The target is a Trm112p-like protein from Planctomycetota.

Target sequence: MSQDDLLALIQCPITQQKLVYADQTLIEEINQRIEQNDVRDQQDQRVQAPLEGGLVSADGKFLYAIRGGIPTLVADRAIALVA

Starting binder: GLSPEELRKLREKAFKEKNMSKKQKERFEKLLKKYLKLHFDGNNVYIFIAGPDGDGDEDEPKEFFVFNFKPDASEKDIIYFVMVQILRYIIRNQ

A model of the two together, with the target as the first chain:
Amino acid sequence: MSQDDLLALIQCPITQQKLVYADQTLIEEINQRIEQNDVRDQQDQRVQAPLEGGLVSADGKFLYAIRGGIPTLVADRAIALVA
Amino acid sequence: GLSPEELRKLREKAFKEKNMSKKQKERFEKLLKKYLKLHFDGNNVYIFIAGPDGDGDEDEPKEFFVFNFKPDASEKDIIYFVMVQILRYIIRNQ
């Protein structure tokens, strides 16, 4: 089963939309904001650790961090992406 | 649920696709037997990895992962997905 086949099994816990991998430009931008203490999750908790990557909802609104090679699909930990 | 033979086939497929070493396979089996808990809640699958390896009994999870699956995901596909994630964890945390 390919990596794309595995992604097809999961969904965004907030929107139930398909998830895609975040591009590196987005991850670098978010990591710069993390370094400046300017990123909060849906529980208003400060995101302190840098991301290795992320999964983004198809509408582009929510990002789920990848750390240790594994995403965390928890609505409360989602990072809202400002349009 | 899946039979023991079905589970064995899924495990062997995941091992082959991830090119697991013998040591990594042994760690996977150890985690499955004593340290891994799965909790299903609707479309969510919670994965708990309890305690540090080799430290004896642990009451708190070392790691915690959650995946939200589509409603039509089969049990077989969900179990395979989880196996792959555990193997990724082992590879990344050697």

Every structure and outcome here is a computed prediction about the interface, and none has been measured.

## Design 1

Up, down, or flat: binding after K13->M + F69->Y + D77->S? Sharply down, in the prediction.

The binder's F69 rests on target L9 and I10, D77 touches L9, and K13 only grazes target M1. After the swaps, no reliable pose emerges. A hydroxyl at 69 may suit its nonpolar neighbours poorly, but three simultaneous changes leave the cause open.

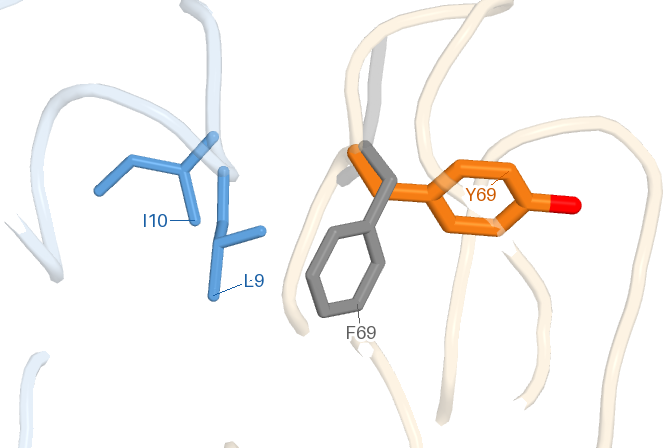
F69->Y beside target L9 and I10, with the old side chain gray, the new one orange and target residues blue. Here and below, any dashes link polar atoms that lie close in one sampled model; a bond that most other predictions lack is treated as absent in the text.

## Design 2

Does F65->Y + F67->Y + Y80->L undermine what the current lead, still the starting binder, does well? Yes, predicted binding falls steeply.

Both phenylalanines lie against target I70, F67 also meets P71, and Y80 covers target M1 and L6. The variant has no dependable placement, so we cannot separate the added hydroxyls from the lost ring at 80.

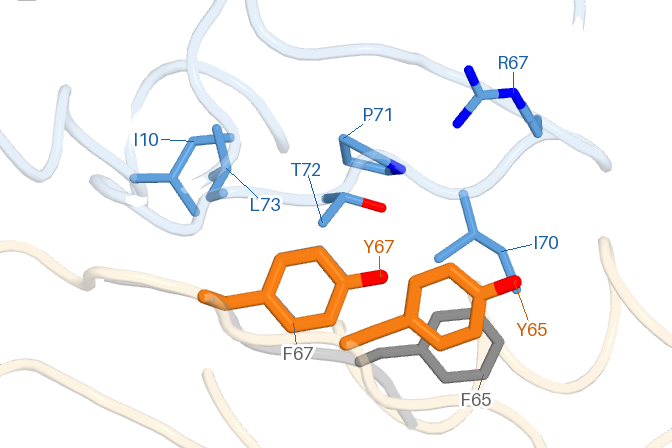
F65->Y and F67->Y near target I70, P71, T72 and L73.

## Design 3

What would you expect E17->V + V66->W + K70->Y to do to binding? Probably weaken it greatly, the prediction says.

Binder E17 hydrogen-bonds to the backbone of target M1, V66 pairs with the L73 backbone, and K70 bonds to those of A8 and L9. Valine cannot make E17's side-chain bond, and two large rings may crowd the interface, though no trustworthy pose shows this.

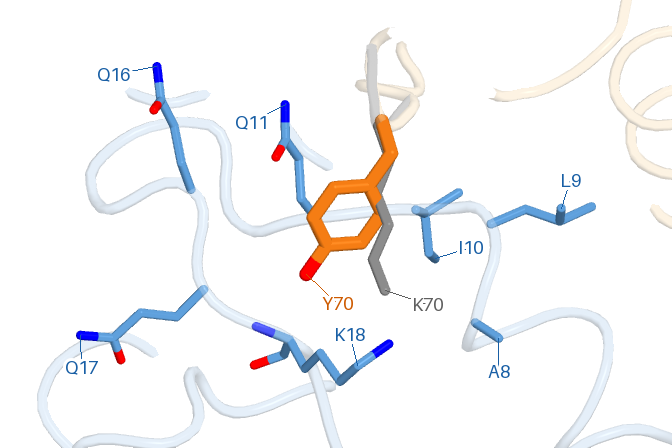
K70->Y near target A8, L9, I10 and Q11.

## Design 4

Is binding up, down, or flat after N68->V + D77->E + Y89->R? It is predicted to go down.

Binder N68 holds target Q11 through both backbone and side chain, while D77 touches L9 and Y89 leans on target I70. Losing the amide or putting a charge beside that isoleucine could each hurt, but the new arrangement is too uncertain to tell.

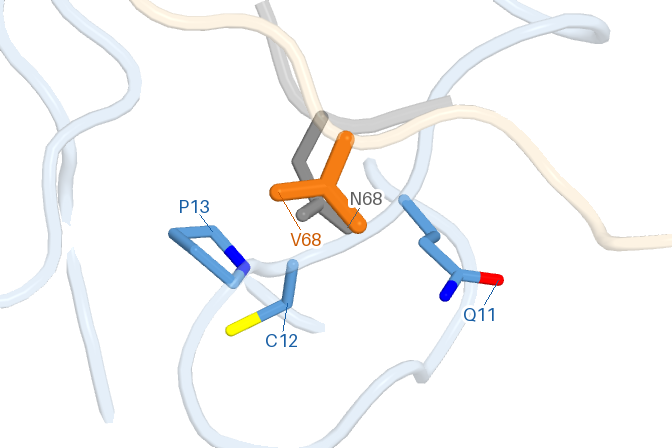
N68->V beside target Q11, C12 and P13.

## Design 5

Does F67->Q undercut the current lead? Yes, modelled binding weakens.

This single swap replaces the ring lying on target I70 and P71 with a flexible polar chain, and the binder no longer docks convincingly. That nonpolar patch seems to need a broad hydrophobic partner.

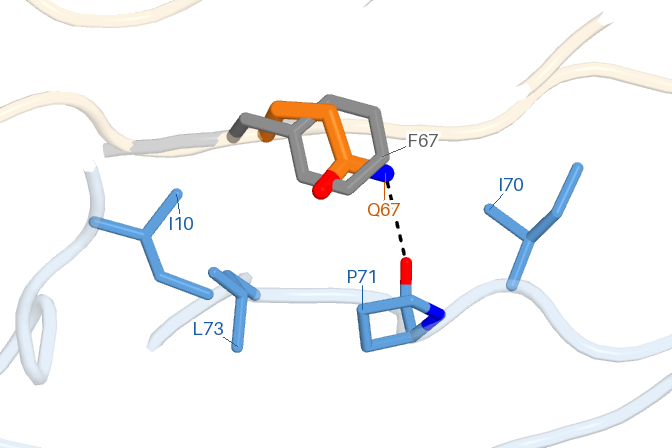
F67->Q among target I10, I70, P71 and L73.

## Design 6

What should N68->R + K70->L + Y89->L do to binding? The prediction is a large loss.

The swaps remove the binder's side-chain bonds to target Q11 and A8, along with a ring against target I70. Nothing settles into a credible complex, so no one swap can take the blame.

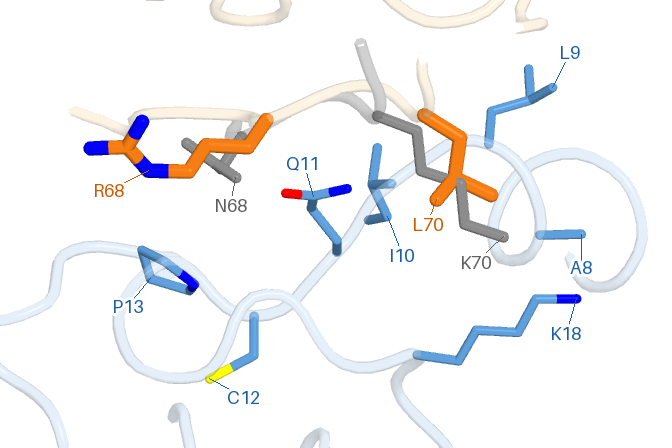
N68->R and K70->L along target A8 through P13.

## Design 7

Up, down, or flat with K70->I alone? Predicted binding goes far up, and this becomes the current lead.

The lysine bonded to the backbone of target A8 and touched A8 and Q11. Isoleucine gives up A8, keeps the backbone bond to L9, and nestles against L9 and Q11. Its branched, nonpolar side chain plausibly covers L9 better and steadies an extended backbone. The gain comes even though binder F67 leaves target I70 and binder R92 loses its salt bridge to target E52.

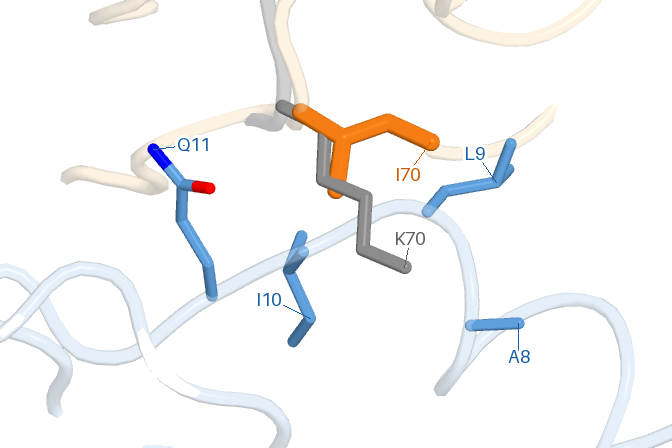
K70->I beside target A8, L9, I10 and Q11.

## Design 8

Does V66->L + I70->L + Y80->W undermine the current lead? Yes, and heavily, by the prediction.

Binder V66 touches target V74, binder I70 sits on L9 and Q11, and Y80 covers M1 and L6. All three replacements are hydrophobic, yet a well-defined pose disappears. Shape may matter, since leucine branches farther from the backbone and tryptophan is bulkier.

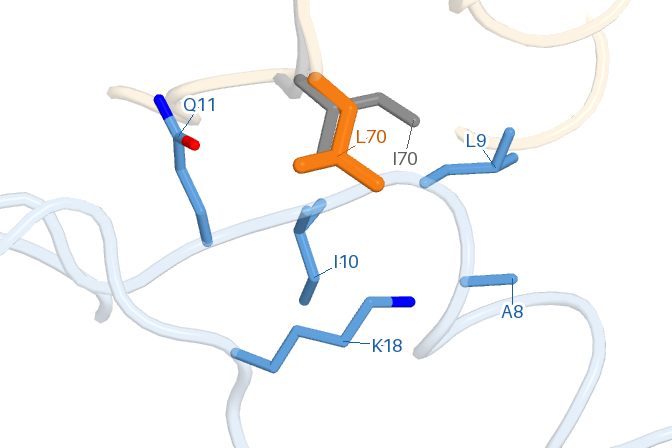
Binder I70->L near target A8, L9, I10 and Q11.

## Design 9

What do you expect from N43->S + F67->M + F81->L? Much weaker binding is predicted.

Binder N43 hardly reaches target Q11, but F67 now lies on P71 and L73, and F81 spans L6, L9 and I10. Removing both rings probably leaves these patches underfilled, though the variant yields no firm pose to check.

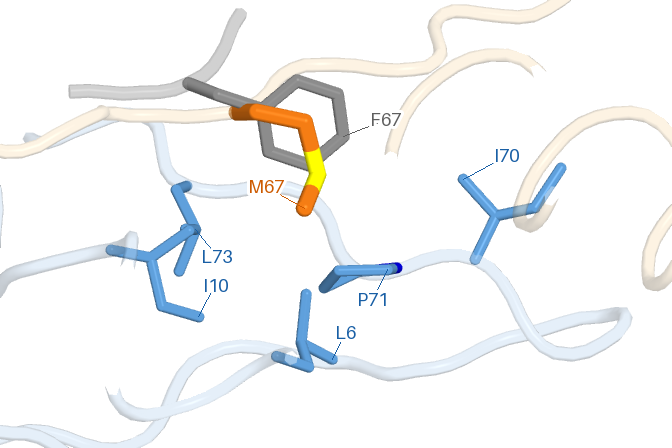
F67->M among target I10, I70, P71 and L73.

## Design 10

Up, down, or flat after N44->T + F67->Y + R88->K? Up, as modelled, and all three swaps pass into the current lead.

Y67 keeps the ring's contacts with target P71 and L73, reaches I10, and adds a hydrogen bond to the P71 backbone. K88 touches target I70, as the arginine did, and newly bonds to the G69 backbone. Position 44 makes no steady contact either way. Nearby, binder F65 and V66 pick up target T72, and R92 meets target I70.

The new bonds are a plausible explanation, although no swap is isolated. F67->Y also appeared in design 2, so its effect apparently depends on its company.

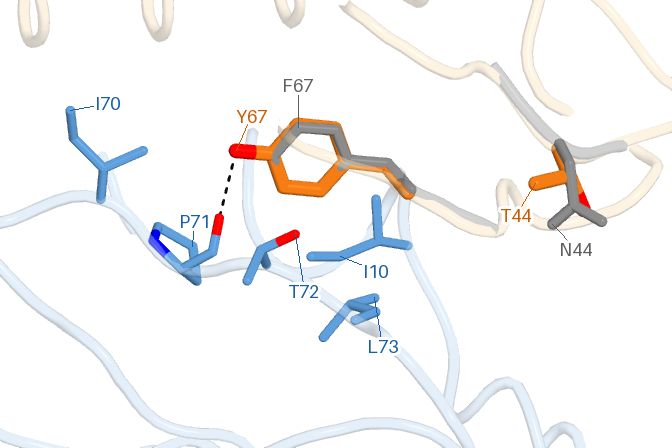
F67->Y and N44->T, with target I10, P71, T72 and L73.

## Design 11

Does Y80->F undermine the current lead? No, it keeps pace in the prediction, and the lead retains Y80.

Either ring covers target M1 and L6, which suggests the hydroxyl contributes little.

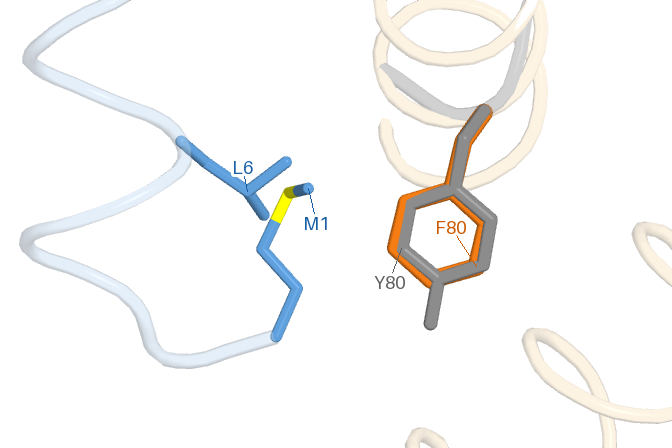
Y80->F against target M1 and L6.

## Design 12

What might E17->F + N68->P + Y80->F do to binding? Weaken it severely, according to the prediction.

No reliable complex forms. Y80->F was neutral alone, so suspicion falls on the others. Phenylalanine cannot keep E17's bond to target M1, and proline lacks both the backbone NH and the side-chain amide that let N68 hydrogen-bond at target Q11.

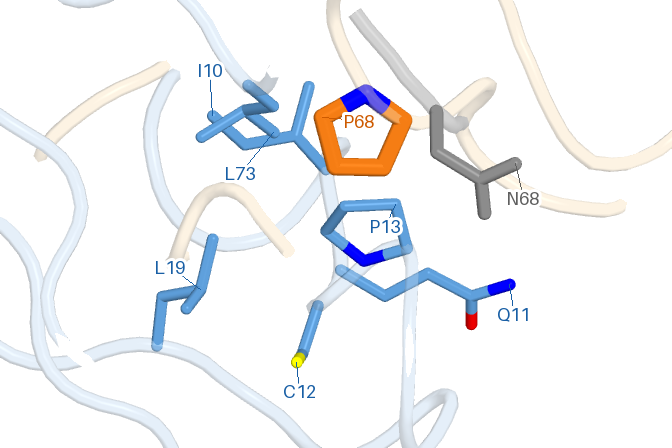
N68->P near target Q11, C12 and P13, with the variant laid onto the earlier design's pose.

## Design 13

Up, down, or flat for F65->Y? Predicted binding is flat, and F65 stays.

Both rings rest on target I70 and T72. The hydroxyl gains no bond, while binder R92 slips off target I70. With tyrosine tolerated at 65 and at 67, Y80->L looks more suspect in design 2, although that was a different background.

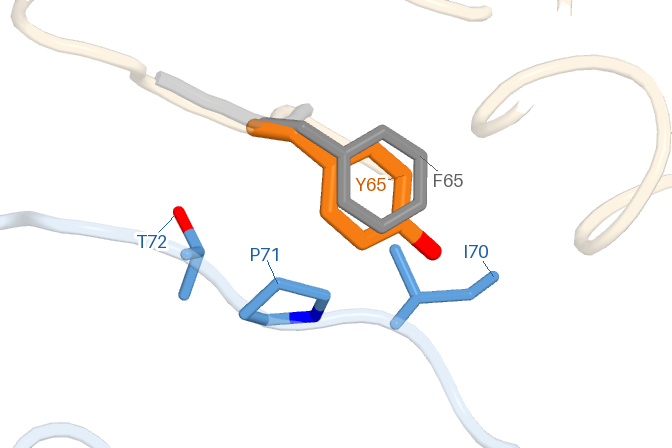
F65->Y beside target I70, P71 and T72.

## Design 14

Does F81->E undermine the current lead? Yes, the computed loss is large.

F81 sits against target L6, L9 and I10. Glutamate would put a charge among three hydrocarbon side chains with nothing to offset it, which likely explains why the binder no longer finds a convincing position.

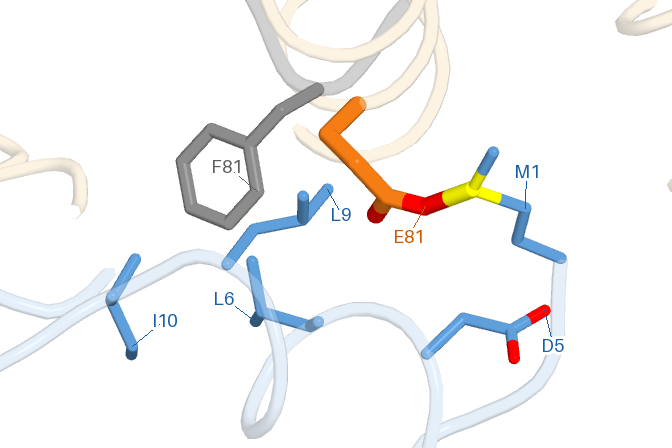
F81->E facing target L6, L9 and I10.

## Design 15

What would you expect Q85->L to do? Probably weaken binding, the prediction says.

The glutamine only brushes target I70 and P71, whereas leucine presses on I70, and binder K13 gains contact with M1. But binder F64 loses target V74, F65 loses T72, and V66 loses its bond to T72. The extra local packing seems to come at the expense of the binder's strand.

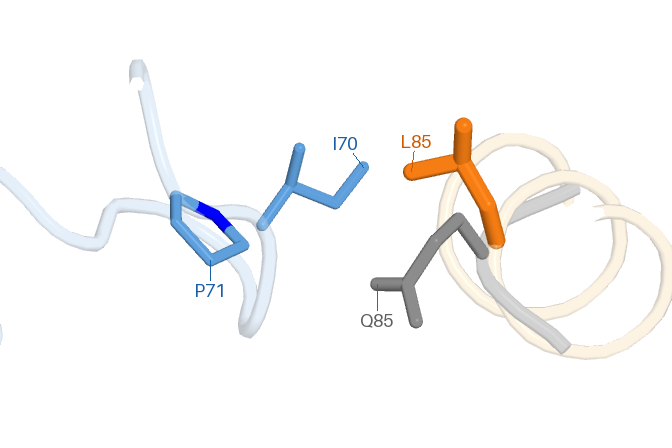
Q85->L near target I70 and P71.

## Design 16

Up, down, or flat with E17->F by itself? Down, in the model, so E17 stays.

The hydrogen bond to the backbone of target M1 vanishes, and the ring finds no lasting partner. Binder V66 also stops packing against target L73, and R92 against target I70. A pose survives here, which hints that N68->P deepened the loss in design 12.

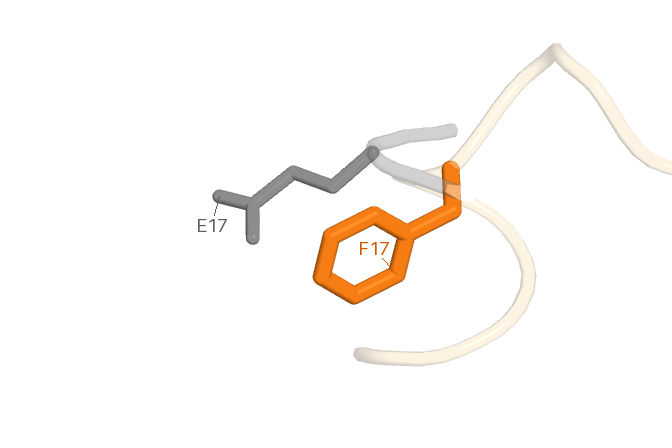
E17->F, with the old binder laid onto the new pose and no target residue close enough to draw.

## What the target wants

Design 10 is the best overall, predicted to bind far better than the start, with a confidently modelled interface. It carries N44->T + F67->Y + K70->I + R88->K.

Final binder: GLSPEELRKLREKAFKEKNMSKKQKERFEKLLKKYLKLHFDGNTVYIFIAGPDGDGDEDEPKEFFVYNFIPDASEKDIIYFVMVQILKYIIRNQ

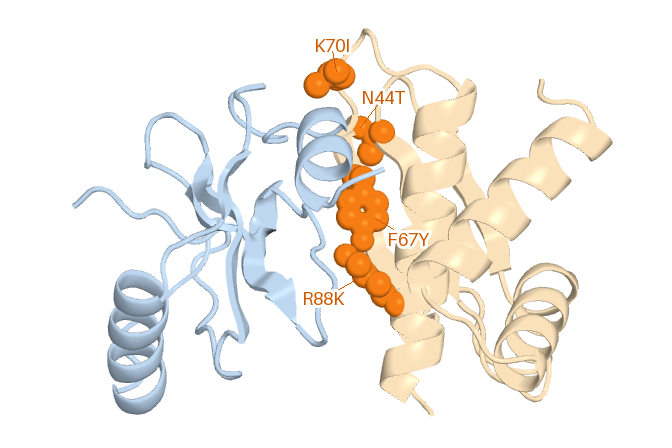
The final complex, with the target pale blue, the binder pale orange and side chains changed from the start as orange spheres.

The predictions favor a binder strand and adjoining loop whose backbone pairs with the target: V66 with L73, N68 with Q11, and position 70 with L9. They favor isoleucine at 70, the clearest single gain, and a ring at 67, where tyrosine can also bond to target P71.

The target's nonpolar M1, L6, L9 and I10 are met by binder rings at 69, 80 and 81, while another at 65 covers target I70 and T72. Phenylalanine and tyrosine serve about equally at 65 and 80. Around this core, binder E17, K88 and R92 bond to the target backbone at M1, G69 and R67.

The predictions argue against a charge at 81, glutamine at 67, leucine at 85 and phenylalanine at 17. Replacing N68 or reshaping several core side chains together also looks risky, though those losses come only from combined swaps.